# Mutating a minibinder against an Alicyclobacillus PepSY domain-containing protein

The starting design is an 84-residue helical minibinder that rests mainly through its first and third helices on a PepSY domain-containing protein from Alicyclobacillus.

Target sequence: MNSSVQVSREALRAAFLASREAYTKKLQKYAKCSPSEAKKVIESAHPNMKIDNLELRNIRTNLVYMATAENDDNRFLVVIDAGNAKVLLDRPLPTHHERVFAGG

Starting design: SNNLSEKELMEMYVREIRRLIKLLNSPKALEREIRKILKQEYDEQFVRFLIEAFKIVLKQYPGEYAPAIKRVIKILKEYLAANN

Backbone model:
């Protein structure tokens, strides 16, 4: 038999945001590699590219930085181990031009 | 994009807490569901969300459901302490 308890979506959104903030702060404590170090690794692998959307994430058991590196001609998804700064994935992505004309 | 994934995650969290809230009339069933969740590979952010959400419910409904809610919050906090 179901309860009649109700909680507003706005209250739940506040709980979601609070939980994300607390968890992000905890993840930063366990990252041995800083965001600046991760950015430098990406810049070394992809010189003269703009780095977008650098985020710290926990994917299964791996704490990683995830970002996009791009210029006019190329775009890459880069994943870096936050424990040892090793590149775990460096995969080409479609550029904006390629998506418009090639991909559909 | 990463932003769209965040919105989808919030919608999943809202759906899950509303499902769990329906079980407040069945405290043993609720506890079983909570322990099942903790055995799965949910991220720690979800566990923290459940704690905050059940605190809100406890504040709004301090009467009949309070023992069940307090029990759930205790279980979730013990899980977090074990994984710090």
């Amino acid at each position: 038999m179901n309860s009649s308890v109700q909680v507003s979506r706005e209250a739940l959104r506040a709980a979601f945001l609070a939980s994300r903030e607390a968890y992000t702060k905890k993840l930063q404590k366990y990252a041995k590699c800083s965001p600046s170090e991760a950015k430098k690794v990406i810049e070394s692998a992809h010189p003269n590219m703009k780095i977008d959307n650098l985020e710290l994430r926990n994917i299964r058991t791996n704490l990683v930085y995830m970002a996009t590196a791009e210029n006019d001609d190329n775009r890459f998804l880069v994943v870096i181990d936050a424990g040892n700064a090793k590149v775990l994935l460096d995969r080409p992505l479609p550029t904006h031009h390629e998506r418009v004309f090639a991909g559909g | 994009s990463n932003n769209l994934s965040e919105k989808e995650l919030m919608e999943m969290y809202v759906r899950e807490i509303r499902r769990l809230i329906k079980l407040l009339n069945s405290p043993k069933a609720l506890e079983r569901e909570i322990r099942k969740i903790l055995k799965q590979e949910y991220d720690e952010q979800f566990v923290r969300f459940l704690i905050e959400a059940f605190k809100i419910v406890l504040k709004q409904y301090p009467g009949e459901y309070a023992p069940a809610i307090k029990r759930v919050i205790k279980i979730l906090k013990e899980y977090l302490a074990a994984n710090n």

Binder helix 1 crosses target L12 and F16 and follows the target's N-terminal loop around S3 and V5. Helix 3 runs along the target helix from A11 to K26. All structures and outcomes here are computed predictions, and no binding has been measured.

## N3->Y and E52->F

With N3->Y and E52->F, the design scores above the start. Binder loop residue 3, previously without a stable partner, now lays a ring against target I59, V79 and L89, a hydrophobic patch on the strands. In helix 3, F52 extends the contact from target A15 to A18 and S19. Either mutation may help by burying more surface, and both enter the current lead.

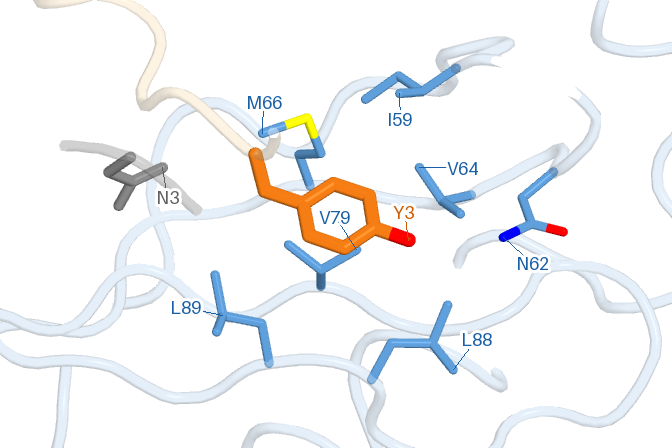
N3->Y near target I59, V79 and L89, with the old binder overlaid on the new pose (old side chain gray, new one orange, target residues blue). Here and below, any dashes link polar atoms that lie close in one sampled model; the text goes by what most predictions agree on, which may be fewer bonds.

## E11->D, F49->L, F52->T and Y61->V

The modelled interface deteriorates sharply with E11->D, F49->L, F52->T and Y61->V. The shorter D11 in helix 1 loses a salt bridge to target R9. L49 trades target L12 and A15 for S19, T52 reaches only target A15, and loop residue V61 loses the hydrogen bond to target Q6's backbone. Removing three aromatic rings probably leaves the interface underfilled.

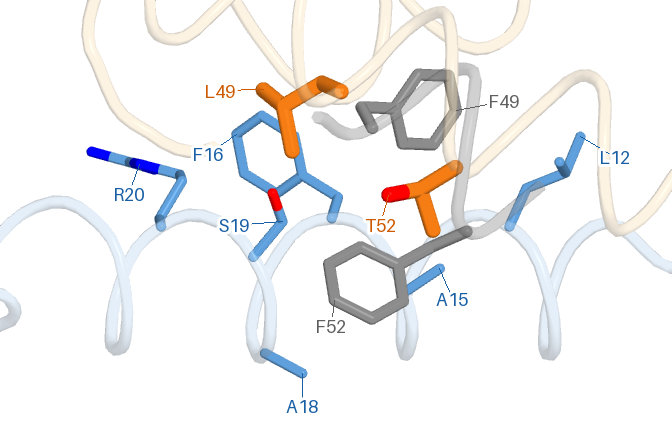
F49->L and F52->T beside target L12, A15, F16 and S19.

## E8->H, F49->M, F52->W and Q60->N

Together, E8->H, F49->M, F52->W and Q60->N are predicted to be very damaging. M49 retains the same target partners, while W52 loses target S19. Binder position 8 has no lasting contact either way, and position 60 gives up only a graze of target Q6 and V7. These modest differences do not explain so large a drop.

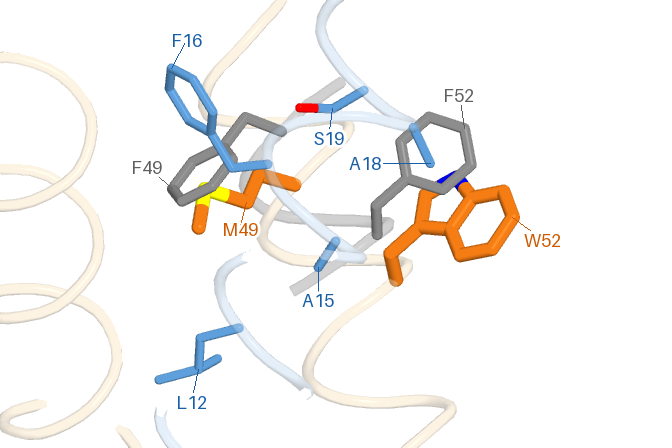
F49->M and F52->W facing target L12, A15, F16 and A18.

## L9->R, E44->Q, R48->Y and F52->E

Computed binding goes up with L9->R, E44->Q, R48->Y and F52->E. Binder R9 in helix 1 still touches target F16 and adds a salt bridge to target E55, despite lying against target R57. In helix 3, Q44 replaces a salt bridge to target K26 with a hydrogen bond. Y48 removes a positive charge near that lysine and spreads over target S19, A22, Y23 and K26. These gains may outweigh E52's retreat to target A15 alone. All four mutations join the current lead.

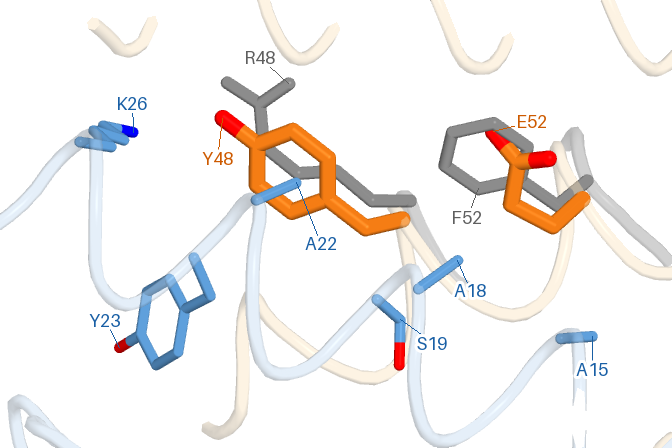
R48->Y and F52->E along target A15, S19, A22, Y23 and K26.

## Y3->E, R9->L, D43->E and Y48->H

The design carrying Y3->E, R9->L, D43->E and Y48->H scores far below the current lead. Charged E3 leaves the target's hydrophobic patch, L9 cannot pair with target E55, and H48 loses target A22 and K26. Binder loop residue 43 keeps its salt bridge to target R57, so the other three mutations are likelier causes.

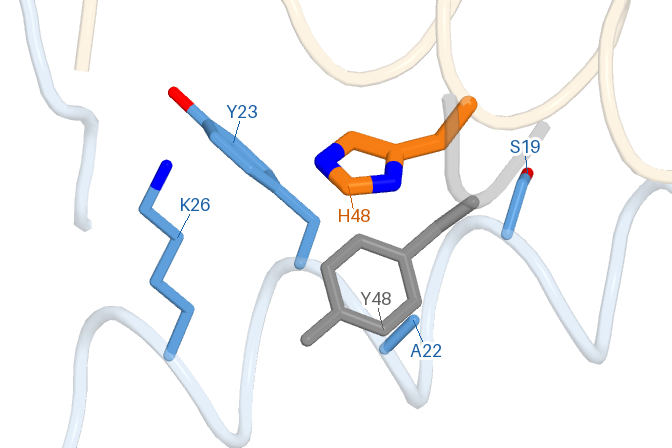
Y48->H next to target S19, A22, Y23 and K26.

## Y3->W, Q45->I and E52->R

Computed binding falls steeply with Y3->W, Q45->I and E52->R. W3 contacts target L93 instead of the strand patch. In helix 3, nonpolar I45 forfeits the glutamine's hydrogen bonds to target S19 and R57. R52 gains packing and its own hydrogen bond to target S19, which apparently cannot compensate.

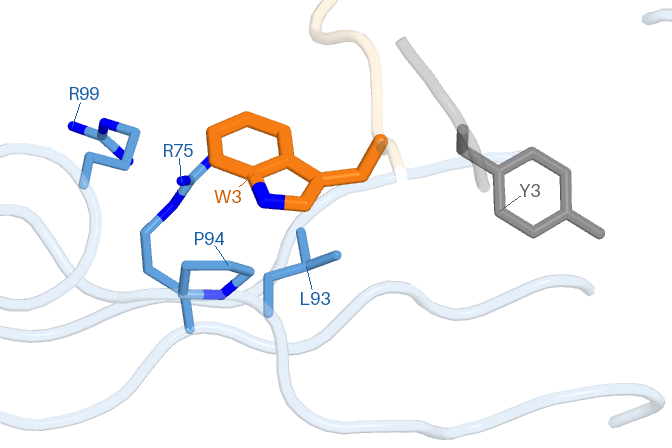
Y3->W near target R75, L93 and P94, with the old binder overlaid on the new pose.

## M10->D, K22->T and Q45->N

M10->D, K22->T and Q45->N are predicted to be damaging as a set. In helix 1, D10 swaps packing against target R9 and R13 for salt bridges, while T22 preserves the contacts with target N2 and S3. The shorter N45 still bonds to target S19 but loses target R57 and R20. The new charge pairs may not repay the lost packing and reach.

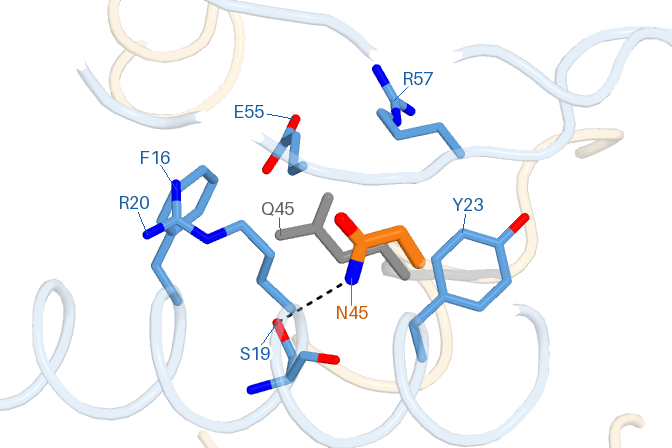
Q45->N among target S19, R20, Y23 and R57.

## E6->M, R9->Q, E11->H and Y48->F

The modelled interface deteriorates with E6->M, R9->Q, E11->H and Y48->F. Binder positions 6 and 9 lose their salt bridges to target R20 and E55, and position 11 loses a faint contact with target R9. F48 covers the same residues as tyrosine, which points tentatively to the helix 1 mutations as the cause.

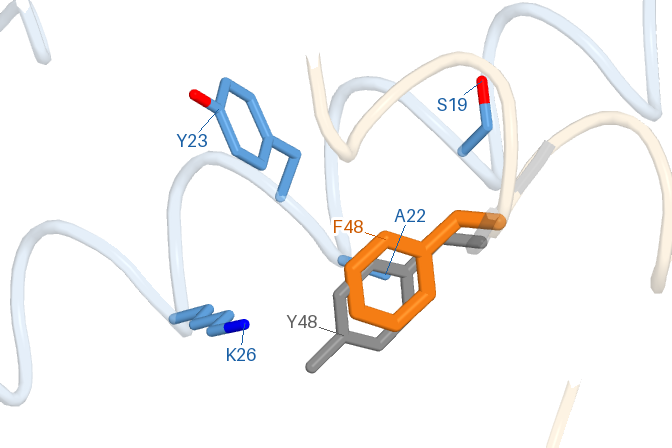
Y48->F against target S19, A22, Y23 and K26.

## E11->Y and K22->S

Combining E11->Y and K22->S gives a design that scores below the current lead. Y11 finds no stable partner where glutamate brushed target R9, and neighbouring M10 also loses that arginine. S22 keeps the contact with target N2 and the backbone pairing with target S3. The contacts offer little explanation for the decline.

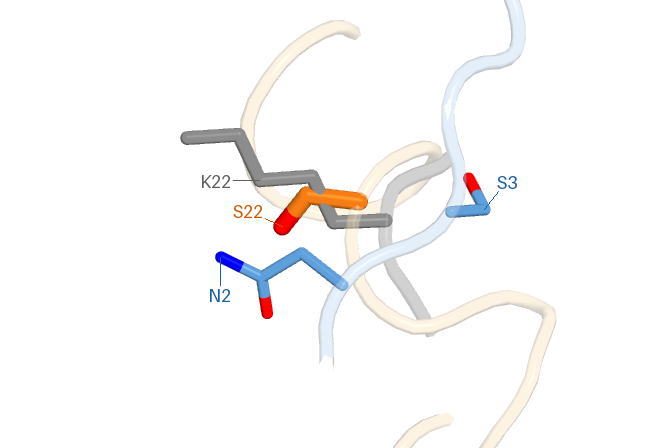
K22->S beside target N2 and S3.

## Y3->N, N25->G, Y42->L and Y48->F

Y3->N, N25->G, Y42->L and Y48->F are together predicted to be severely damaging. The binder cannot be placed reliably, so its new contacts are unknown. In the current lead, Y3 covers the strand patch, loop residue N25 holds target N2 and S3, and Y48 lies on the target helix. Loop residue Y42 has no regular target partner but could support the binder's fold.

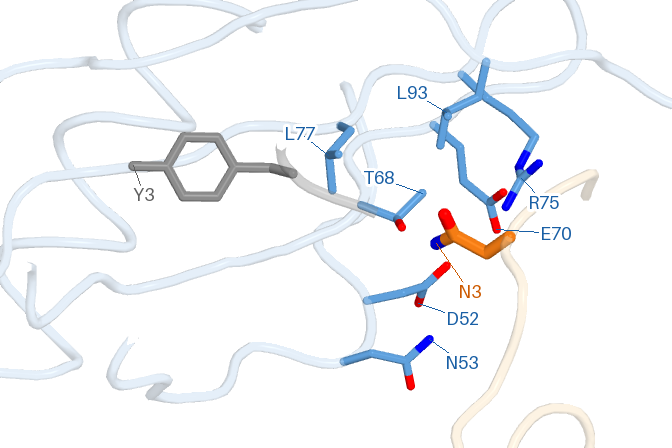
Y3->N overlaid on the earlier design's pose, near target T68, R75, L77 and L93.

## R9->L and N25->R

With R9->L and N25->R, the design scores far below the current lead, and its placement is uncertain. The mutations remove the side chains that pair with target E55 and bond to target N2's backbone. Earlier designs dock with L9, so N25->R is the stronger suspect, though it is not tested alone.

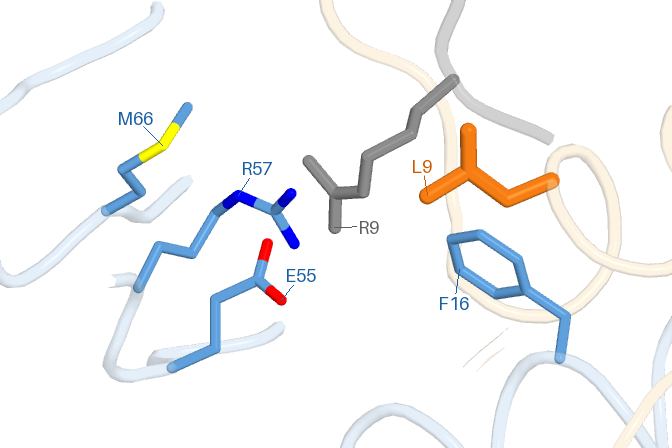
R9->L overlaid on the earlier design's pose, near target F16, E55 and R57.

## F49->Y

Computed binding goes down with F49->Y alone. The ring stays on target A15 and F16 but loses L12, and binder R9, M10 and R18 each lose a contact. The added hydroxyl probably fits poorly in this nonpolar centre of the interface.

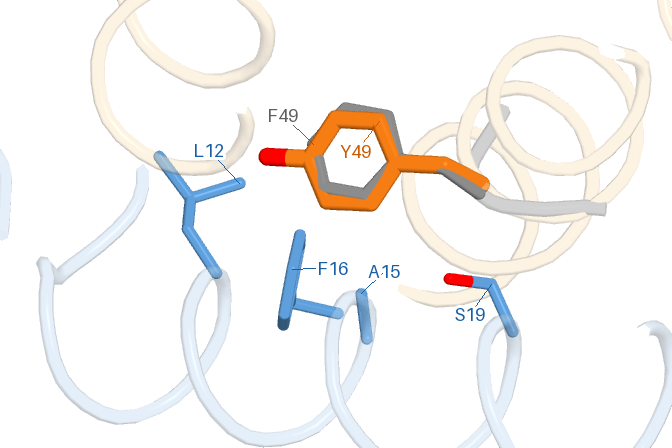
F49->Y among target L12, A15, F16 and S19.

## Q44->D, Q45->Y and Y61->N

Under Q44->D, Q45->Y and Y61->N, the modelled interface deteriorates greatly. D44 loses the hydrogen bond to target K26, and N61 the one to target Q6. Y45 bonds to the target's helical backbone instead of S19 and R57. Binder Y3 also leaves the strand patch, suggesting that the disturbance spreads beyond the mutated sites.

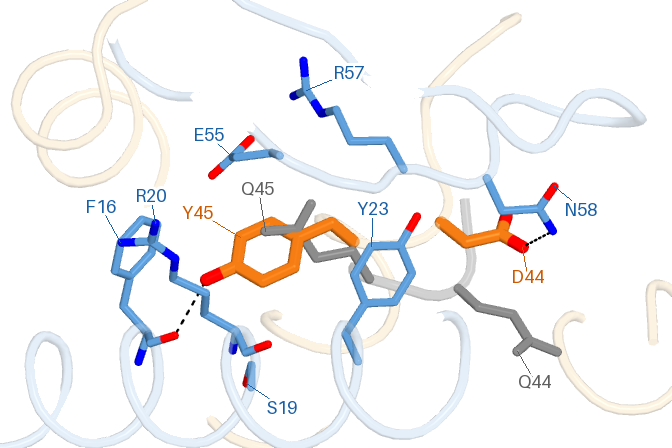
Q45->Y and Q44->D near target F16, S19, R20, Y23 and R57.

## L24->A

By itself, L24->A is predicted to be highly damaging, leaving no dependable binding pose. At the end of helix 1, L24 normally rests against target V5. Alanine may be too small to hold that target loop, or it may loosen the binder's own packing.

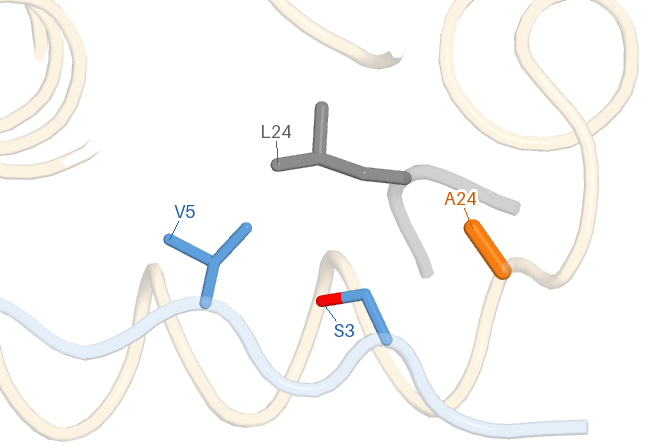
L24->A overlaid on the earlier design's pose, beside target S3 and V5.

## K7->E

K7->E is predicted to be advantageous. The lysine in helix 1 has no lasting target contact, whereas glutamate forms a salt bridge with target R75. Binder N2 also gains contact with target R60. Charge complementarity is the likely benefit, and E7 becomes part of the current lead.

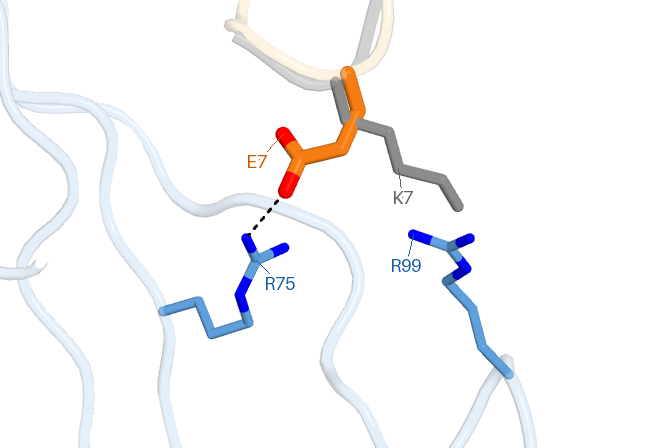
K7->E near target R75 and R99.

## E6->P, E52->F and N84->D

The modelled interface improves with E6->P, E52->F and N84->D, and all three are kept. P6 moves to target T68, giving up target F16 and the R20 salt bridge but removing a negative charge near target E55. Proline also commonly suits a helix's first turn. F52 expands from target A15 onto A18, S19 and A22, while terminal residue 84 only skims target K26 before and after. The individual contributions cannot be separated.

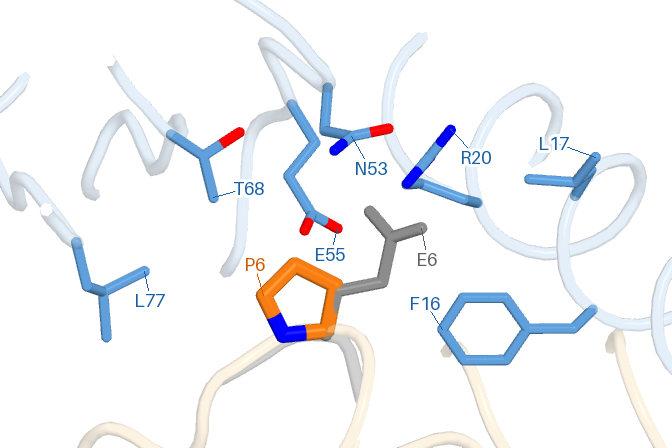
E6->P near target F16, R20, E55 and T68.

## The final design

This last design is the best overall and scores far above the start, with a confidently predicted interface. It carries N3->Y, E6->P, K7->E, L9->R, E44->Q, R48->Y, E52->F and N84->D.

Final sequence: SNYLSPEERMEMYVREIRRLIKLLNSPKALEREIRKILKQEYDQQFVYFLIFAFKIVLKQYPGEYAPAIKRVIKILKEYLAAND

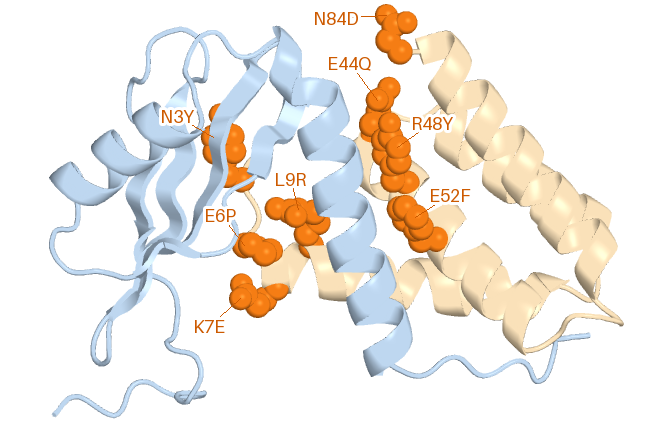
The whole final complex, with the target pale blue, the binder pale orange and side chains that differ from the start as orange spheres.

## What this target wants from a binder

The predictions favor a nonpolar centre over target L12, A15 and F16, with phenylalanine at binder position 49, and leucine at 24 against target V5. They also favor an acid at binder position 7, facing target R75. Single mutations support these three choices.

Evidence from combined mutations is less direct. It favors binder Y3 on the hydrophobic strand patch and Y48 and F52 along the target helix, although one improved design has E52. Around these rings, the favored polar pairs are binder R9 with target E55, binder Q45 with target S19 and R57, and binder N25 and Y61 with the backbone of the target's N-terminal loop.

The predictions argue against adding a hydroxyl at binder position 49, trimming L24 to alanine or removing several interface rings at once. Extra salt bridges appear most useful where existing packing and hydrogen bonds stay intact.